# Nanobody variants against a Like-Sm ribonucleoprotein core

The target is the Like-Sm ribonucleoprotein core from Thermoprotei.

Target sequence: MSTNQQKPSITPMRILRGSMNKSILVKVKEGSEYIGRLVMTDATMNVVLEDATEFSDGGKDVVAKYGRILIRGSQILFICVDYTEAKLRQASGV

Starting nanobody, numbered sequentially along the chain: QVQLVESGGGMVQPGGSLRLSCAASGFTFDDVLLSWVRRAPGKGPEWVSTILVLSGRTSYADSVKGRFTISRDNAKNTLYLQMNSLKPEDTALYYCTAHELGIPGSREPNKEYWGQGTQVTVSS

A model of the two together, with the target as the first chain:
């Protein structure tokens, strides 16, 4: 019988836990983007970001800043880990 | 209005145990971090432990890992700190704190609340 383990053991939660204390980008279903340091997450992908900045849809305008923000997993559209590297690449093109 | 009232402090010998309590009231949101912070004589505040109210996820300072356990009673809105294997360097005024987190949308910026503290003294 095949192993039943059809995919590697890497899951979204394991990738997210690997980003503890690193800057990440979180896009919520309402359109806003949040960039901050991941300081807590749990099994349902709730995240707490520290020193977070909220950007408007498309990332154009700073809307607000938070000392700490809780983003519930049910509101998350996607998470981009390694945001610092992506930001550095974008800065070299703009 | 948020109120935090600590209790359970006292004197204990090295190796002993104490359980601190923090009665919390006035929260209108689950978007709260509850923490214990301590201040030893002549020193600044030192973070001890935090729990995320929404999920029960916990974190600890390295100096207390394996000895202290933070927990919450969901029915009583009470935060606890079980302190085992106490050492003289654990002597401090222990504060319960609450940090209201921001949420996506239009929630106002964070507020942080502190109790008045409960004294823990570890001496032989």
């Amino acid at each position: 019988m095949s192993t039943n383990q059809q995919k590697p053991s890497i899951t979204p939660m394991r990738i997210l836990r690997g980003s503890m204390n690193k800057s990440i980008l979180v896009k919520v279903k309402e359109g806003s983007e949040y960039i901050g340091r991941l300081v807590m997450t749990d099994a349902t992908m709730n995240v707490v970001l520290e020193d977070a900045t909220e950007f408007s849809d498309g990332g154009k305008d700073v809307v607000a800043k938070y000392g700490r923000i809780l983003i519930r997993g049910s509101q998350i559209l996607f998470i981009c880990v390694d945001y610092t590297e992506a930001k550095l690449r974008q800065a070299s093109g703009v | 209005q948020v109120q935090l009232v600590e209790s359970g402090g006292g004197m204990v010998q090295p190796g002993g145990s104490l359980r601190l309590s923090c009665a919390a009231s006035g929260f209108t949101f689950d978007d709260v971090l509850l923490s214990w912070v301590r201040r030893a004589p002549g020193k600044g505040p030192e973070w001890v432990s935090t729990i995320l109210v929404l999920s029960g996820r916990t974190s600890y300072a390295d100096s207390v890992k394996g000895r202290f356990t933070i927990s919450r009673d969901n029915a009583k809105n009470t935060l606890y700190l079980q302190m085992n294997s106490l050492k003289p360097e654990d002597t401090a005024l222990y504060y319960c704190t609450a940090h209201e987190l921001g949420i996506p949308g239009s929630r106002e910026p964070n507020k942080e609340y502190w109790g008045q503290g409960t004294q823990v003294t570890v001496s032989s």

All structures and binding effects described here are computed, not measured.

## Variant 1: L54->V/L101->R

In the starting binder, the first incumbent, L54 of CDR2 rests against target N46, L70 and R72, and L101 of CDR3 against target V48, R68 and L70. The binder with L54->V/L101->R is predicted to bind less avidly than the incumbent, so neither swap is kept. No reliable complex emerges. Shortening one leucine may cost packing, and arginine may repel target R68, but the two effects cannot be separated.

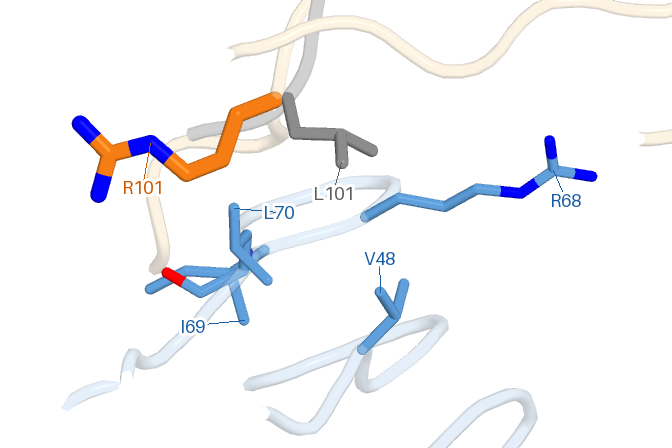
L101->R overlaid on the earlier pose, with the old side chain gray, the new one orange, and target V48, R68, I69 and L70 blue. Here and below, any dashes link polar atoms that lie close in one sampled model; the discussion ignores those that don't recur across predictions.

## Variant 2: N110->E

Binder N110, in CDR3, lies against target R68 and hydrogen-bonds to its backbone. The prediction for N110->E is that binding is sharply up, and this variant becomes the incumbent. E110 touches both target G67 and R68 and bonds to the backbone of each, while binder I103 gains contact with target L70. A carboxylate probably suits these backbone groups better than an amide does, and its charge may complement the nearby arginine.

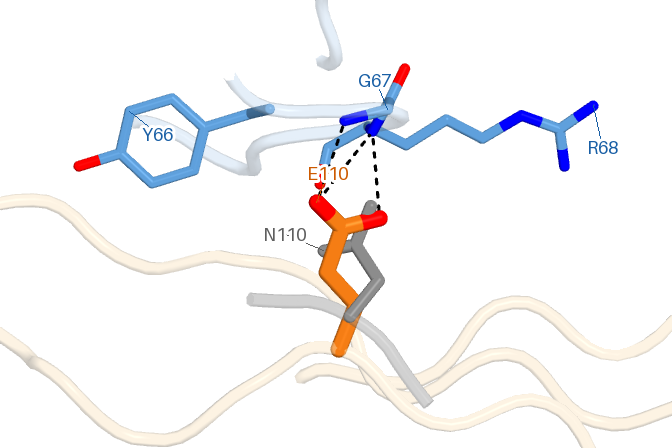
N110->E with target Y66, G67 and R68.

## Variant 3: T58->V

Binder T58, in CDR2, only grazes target M40. With T58->V present, the binder's hold is expected to stay about the same, and the incumbent stands. V58 makes no lasting contact, although binder R57 now meets target D42. Exchanging a hydroxyl for a methyl seems to matter little at this peripheral position.

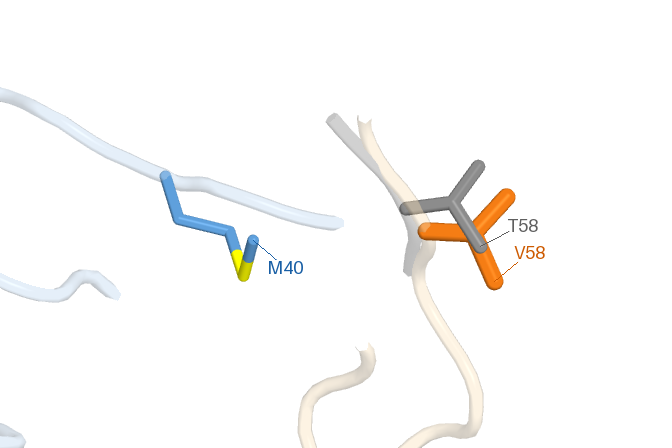
T58->V with target M40.

## Variant 4: G102->Y

Binder G102, in CDR3, forms main-chain hydrogen bonds with the backbone of target R68 and L70. Per the model, G102->Y probably impairs recognition severely, and it is dropped. The variant cannot be placed on the target with confidence. Backbone pairing draws the loop close to the target strand, which may leave too little room for a ring.

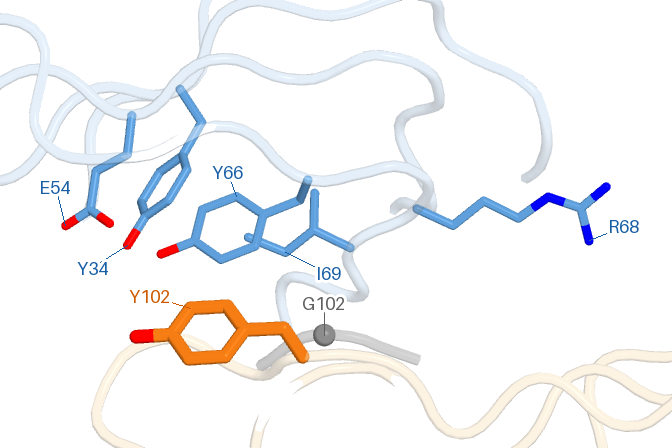
G102->Y with target Y34, E54, Y66, R68 and I69.

## Variant 5: L52->Y

Binder L52, in CDR2, sits on the nonpolar side chains of target M40 and V48. Applied to the incumbent, L52->Y strongly disfavors predicted binding, so leucine stays. There is no dependable pose to inspect, but tyrosine may be too long and rigid for this patch.

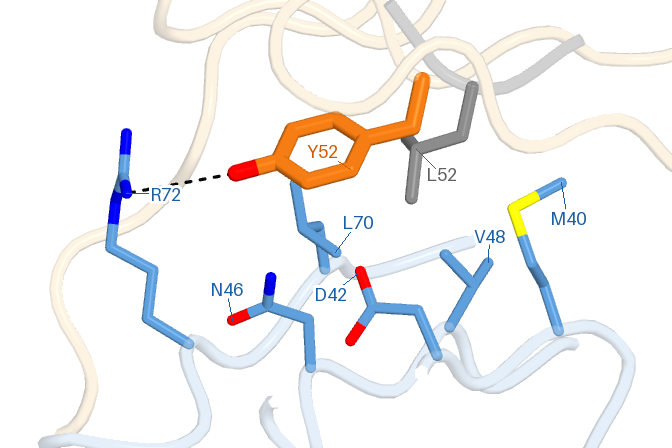
L52->Y with target M40, D42, N46, V48, L70 and R72.

## Variant 6: D31->I/L52->V

Binder D31, in CDR1, brushes target L70, while binder L52 covers target M40 and V48. With D31->I/L52->V, the prediction is a much poorer binder than the incumbent, and both swaps are discarded. The binding geometry is uncertain. Valine may fall short of the surface that leucine reaches, though losing the aspartate could also contribute.

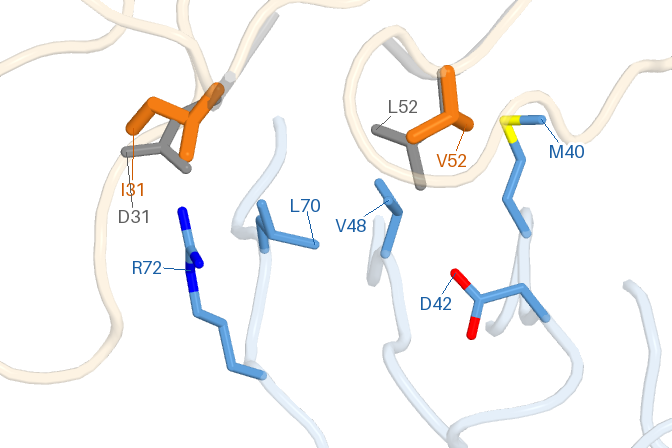
L52->V and D31->I overlaid on the earlier pose, with target M40, D42, V48, L70 and R72.

## Variant 7: L52->S/P104->T

Binder L52 contacts target M40 and V48, and P104 of CDR3 nestles against target Y34, I69 and I71. The binder with L52->S/P104->T is expected to bind far less avidly, leaving the incumbent in place. No trustworthy arrangement is found. Each swap brings a hydroxyl to a largely nonpolar contact, and removing proline may also loosen the loop, so either could be responsible.

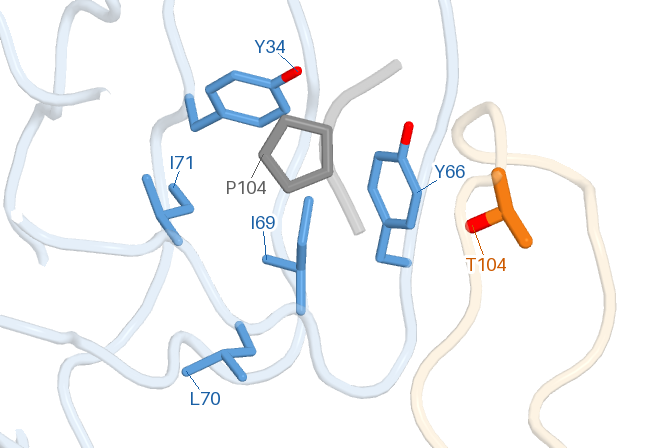
P104->T overlaid on the earlier pose, with target Y34, Y66, I69, L70 and I71.

## Variant 8: G102->L

Binder G102 pairs with the backbone of target R68 and L70 and has no side chain to accommodate. The computed call for G102->L is that binding is steeply down, and the swap is set aside. The new contacts are unresolved. Since aliphatic leucine fares like aromatic tyrosine, bulk is the likelier problem.

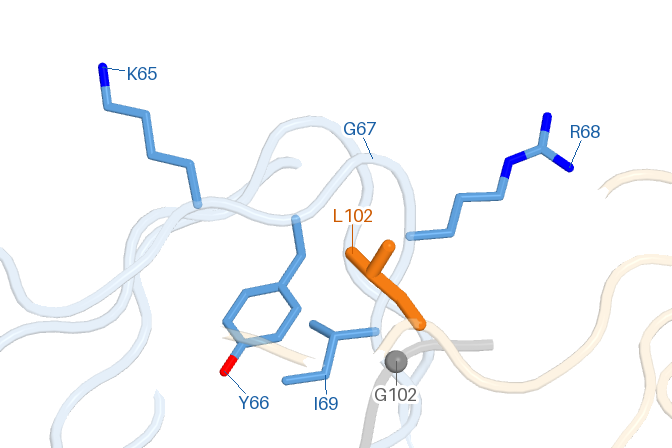
G102->L overlaid on the earlier pose, with target K65, Y66, G67, R68 and I69.

## Variant 9: L101->I

Binder L101 fits among target V48, R68 and L70. Provided L101->I is present, the modelled hold loosens greatly, so leucine is retained. The variant has no well-defined pose. Isoleucine matches leucine in size but branches nearer the backbone, which suggests that this site depends on shape as well as hydrophobicity.

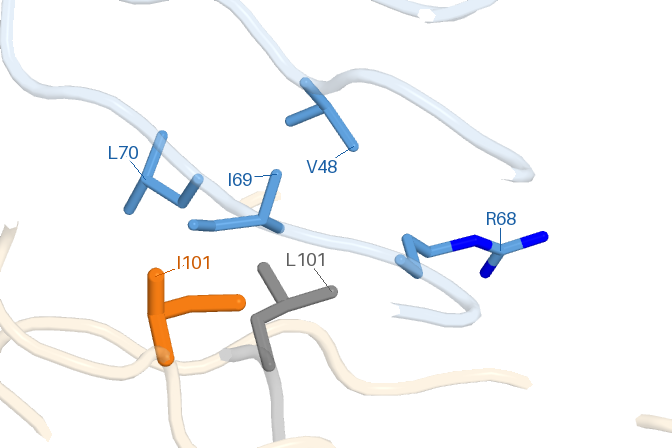
L101->I with target V48, R68, I69 and L70.

## Variant 10: L54->I/G102->L

Binder L54 touches target N46, L70 and R72, and binder G102 bonds to the backbone of target R68 and L70. According to the model, L54->I/G102->L probably damages recognition badly, and the pair is rejected. Again no credible complex forms. G102->L alone produces a large loss, so the result says little about isoleucine at binder position 54.

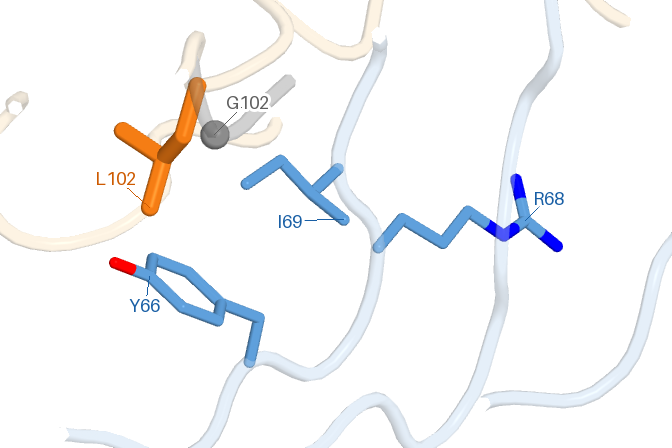
G102->L with target Y66, R68 and I69.

## Variant 11: R57->A/G102->A

Binder R57, in CDR2, leans on target M40 and bonds to the backbone of target T41, but lies near the like charge of target R17. Binder G102 supplies the backbone pairing with target R68 and L70. Applied to the incumbent, R57->A/G102->A is predicted to favor binding, and both swaps join E110 in a new incumbent.

A102 preserves the pairing and adds contact with target Y66 and I69, while A57 only skims target M40, T41 and D42. A methyl group apparently fits where larger side chains do not. The gain could come from that packing, from relief of charge repulsion, or from both.

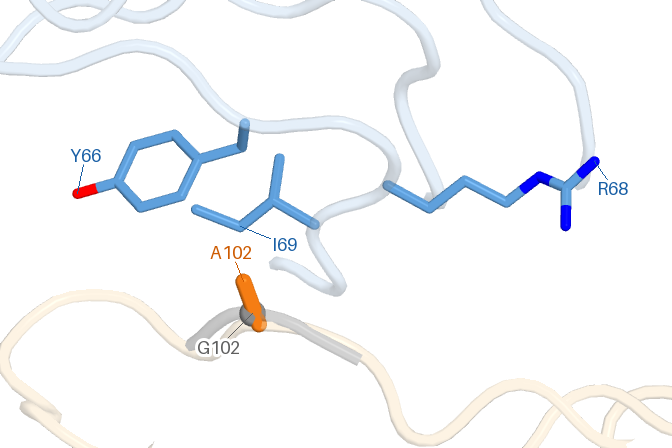
G102->A with target Y66, R68 and I69.

## Variant 12: I103->V

Binder I103, in CDR3, lies against target L70. I103->V gives a binder modelled as roughly on par with the incumbent, and it is not adopted. V103 makes only glancing contact with target I69 and L70, so the packing of the longer isoleucine seems to contribute little.

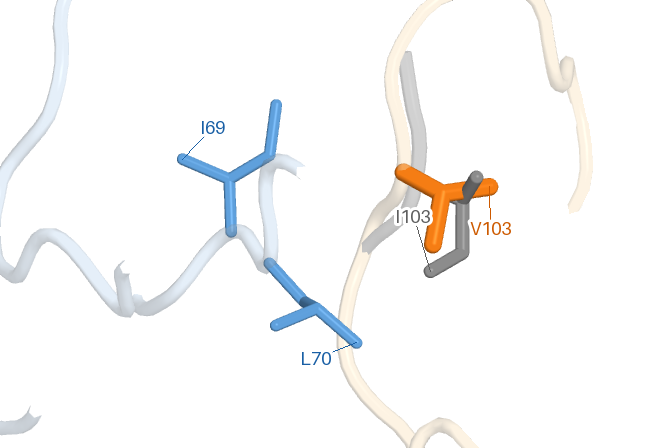
I103->V with target I69 and L70.

## Variant 13: S59->N/I103->R

Binder S59, in CDR2, touches target M40, and binder I103 touches target L70. The binder with S59->N/I103->R is expected to bind about as avidly as the incumbent, which stays. N59 lightly brushes target M20, V39 and M40, as R103 does target I69 and L70. Such slight contact may explain why even a charged residue is tolerated at binder position 103.

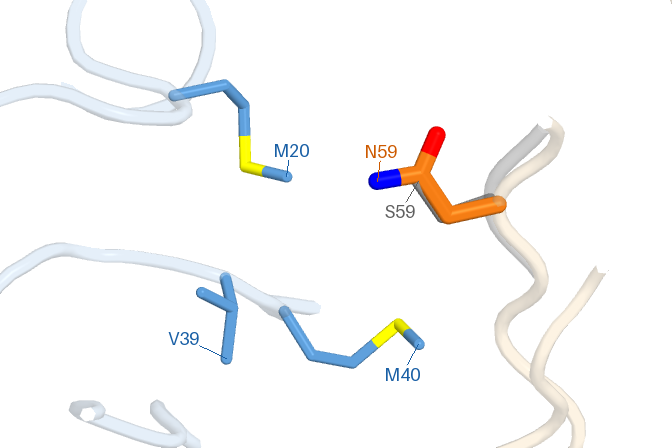
S59->N with target M20, V39 and M40.

## Variant 14: L52->Q

In the incumbent, binder L52 rests on target M40. For L52->Q, predicted binding is far down, and leucine remains. No convincing pose is obtained. Glutamine is close to leucine in bulk, so the loss suggests that a polar amide is a poor substitute for a branched hydrocarbon against the methionine.

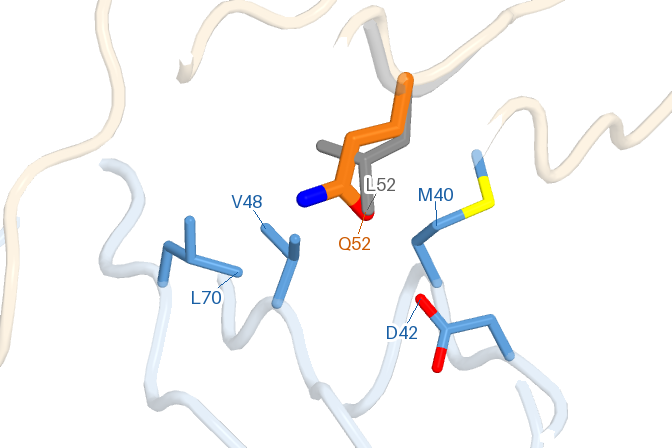
L52->Q overlaid on the earlier pose, with target M40, D42, V48 and L70.

## Variant 15: S59->R/E110->D

Binder S59 contacts target M40, while binder E110 lies against target G67 and R68 and bonds to their backbone. With S59->R/E110->D present, the hold is predicted to tighten, and this variant becomes the incumbent.

R59 stretches across target M20 and M40 and hydrogen-bonds to the backbone of target V39. D110 keeps the contacts of the glutamate. Arginine offers both a long stem for the methionines and a donor for a backbone carbonyl, and the shorter acid may give up less freedom on binding. The new contacts point toward R59, but neither swap is tested alone.

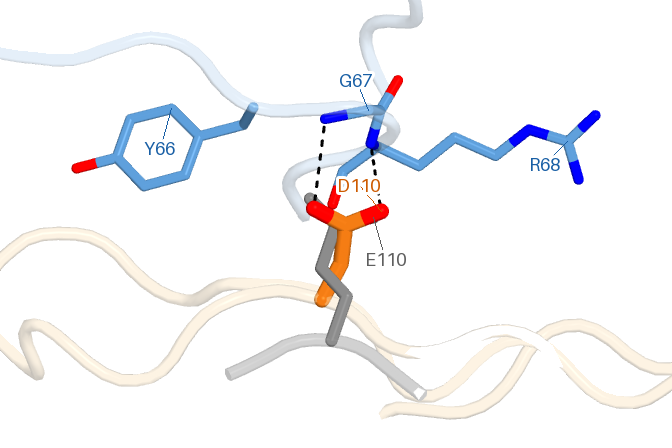
E110->D with target Y66, G67 and R68.

## Variant 16: L101->N

Binder L101 is seated against target V48, R68 and L70. Per the model, L101->N probably weakens recognition greatly, so it is not carried forward. N101 touches target I69 and L70 but no longer V48 or R68. The small polar amide presumably cannot replace leucine's nonpolar fit against the valine and the arginine's stem.

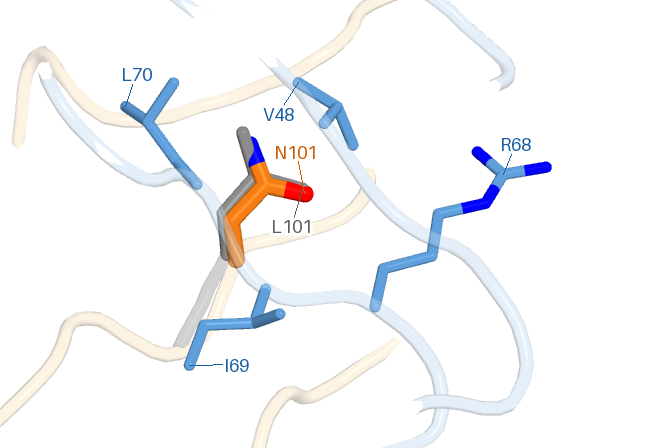
L101->N with target V48, R68, I69 and L70.

## Variant 17: L33->I/D110->L

Binder L33, in CDR1, contacts target M40 and V48, and binder D110 bonds to the backbone of target G67 and R68. Made in the incumbent, L33->I/D110->L heavily disfavors computed binding, and neither swap survives.

I33 meets target R68 instead, while L110 loses the hydrogen bonds and scarcely reaches that arginine. Binder L52 also leaves target M40, although binder L54 gains target L70. Leucine's side chain cannot accept hydrogen bonds, a plausible cause, but the disturbed packing around target M40 may matter too.

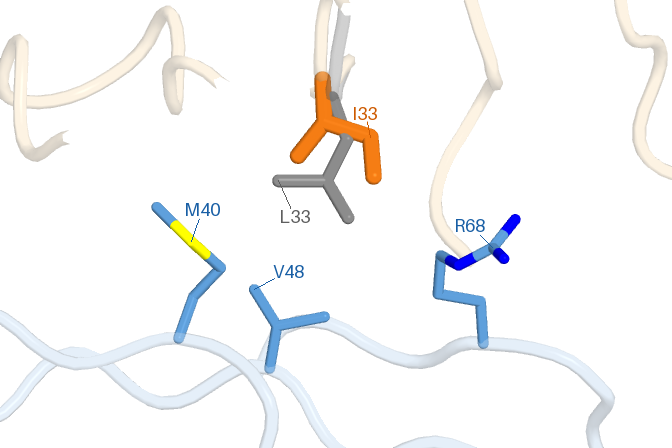
L33->I with target M40, V48 and R68.

## Variant 18: L54->I/I103->V

Binder L54 now lies against target N46 and R72, and binder I103 only grazes target I69 and L70. With L54->I/I103->V, the prediction is a binder on par with the incumbent, which is retained. I54 keeps target R72 but loses N46, and V103 remains marginal. The contact with target N46 therefore appears dispensable here.

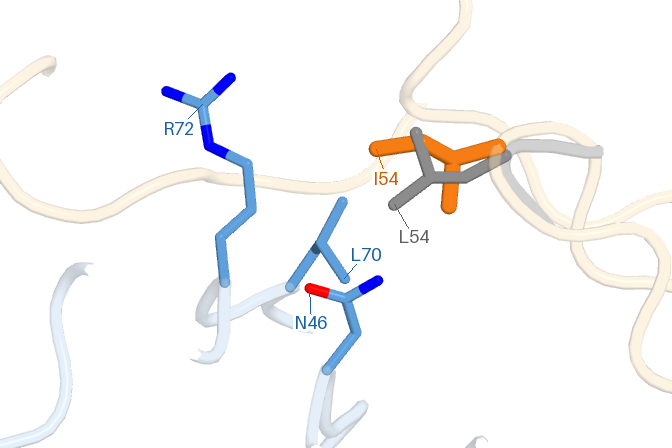
L54->I with target N46, L70 and R72.

## Variant 19: T50->R/A102->F

Binder T50, in CDR2, touches target M40. Binder A102 fits against target Y66 and I69 while pairing with the backbone of target R68 and L70. The binder with T50->R/A102->F is predicted to bind far less avidly, and the incumbent stands.

R50 keeps target M40 and forms a salt bridge with target E50, but approaches the positive charge of target R68. F102 adds contact with target Y34 yet loses the backbone bond to target R68. Elsewhere, binder L52 gains target D42 and L70, and binder L101 gains target R72, while binder D31, L33 and L54 lose target L70, M40 and N46, respectively. The ring may pry the paired backbones apart, consistent with the other bulky swaps there, and charge repulsion may add to the cost.

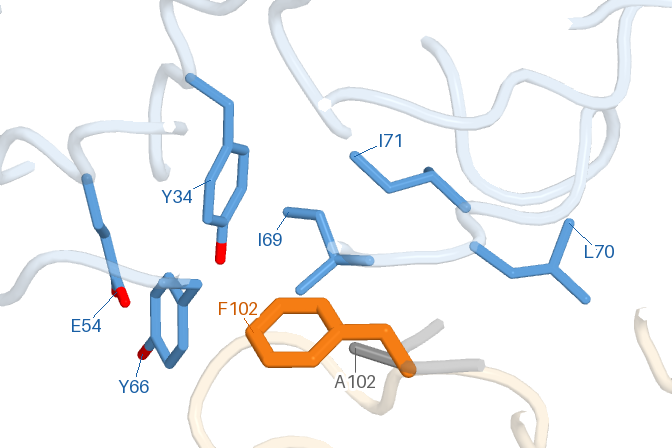
A102->F with the old binder overlaid on the new pose, showing target Y34, E54, Y66, I69, L70 and I71.

## The final design

The best design overall is variant 15, which carries R57->A/S59->R/G102->A/N110->D relative to the start and is predicted to bind far better than that design.

Final sequence: QVQLVESGGGMVQPGGSLRLSCAASGFTFDDVLLSWVRRAPGKGPEWVSTILVLSGATRYADSVKGRFTISRDNAKNTLYLQMNSLKPEDTALYYCTAHELAIPGSREPDKEYWGQGTQVTVSS

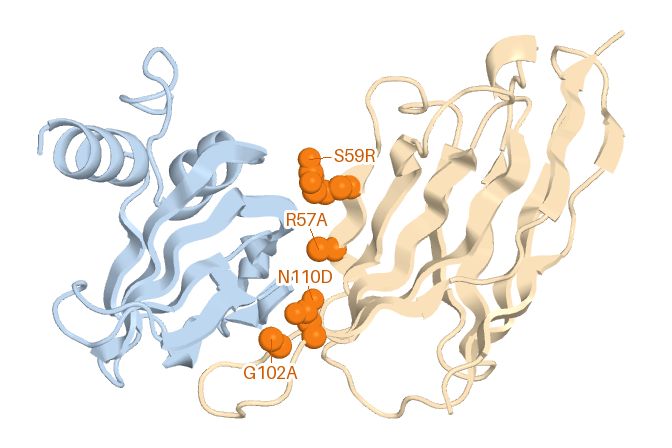
The whole final complex, with the target pale blue, the binder pale orange and the side chains that differ from the start as orange spheres.

## What this target wants from a binder

The predictions favor a CDR3 whose backbone pairs with the target strand at R68 and L70. Binder position 102 should be small, with alanine in the best design. Beside it, position 101 favors leucine against target V48, R68 and L70. Binder P104 covers target Y34, I69 and I71, though its contribution is never isolated. At binder position 110, glutamate or aspartate suits the backbone of target G67 and R68.

A second patch centers on target M40, which binder L33, T50, L52 and R59 surround. Leucine is preferred at 52 over everything tried, and arginine at 59 extends the contact to target M20 and V39. Binder D31 forms a salt bridge with target R72, and the untested binder residues S55 and H99 hydrogen-bond to target D42 and R68, respectively. Binder positions 58 and 103 tolerate the swaps tried, and 54 accepts isoleucine.

The predictions argue against bulk at binder position 102, against polar or differently shaped replacements for L52 and L101 and, more tentatively, against positive charges placed near target R17 or R68.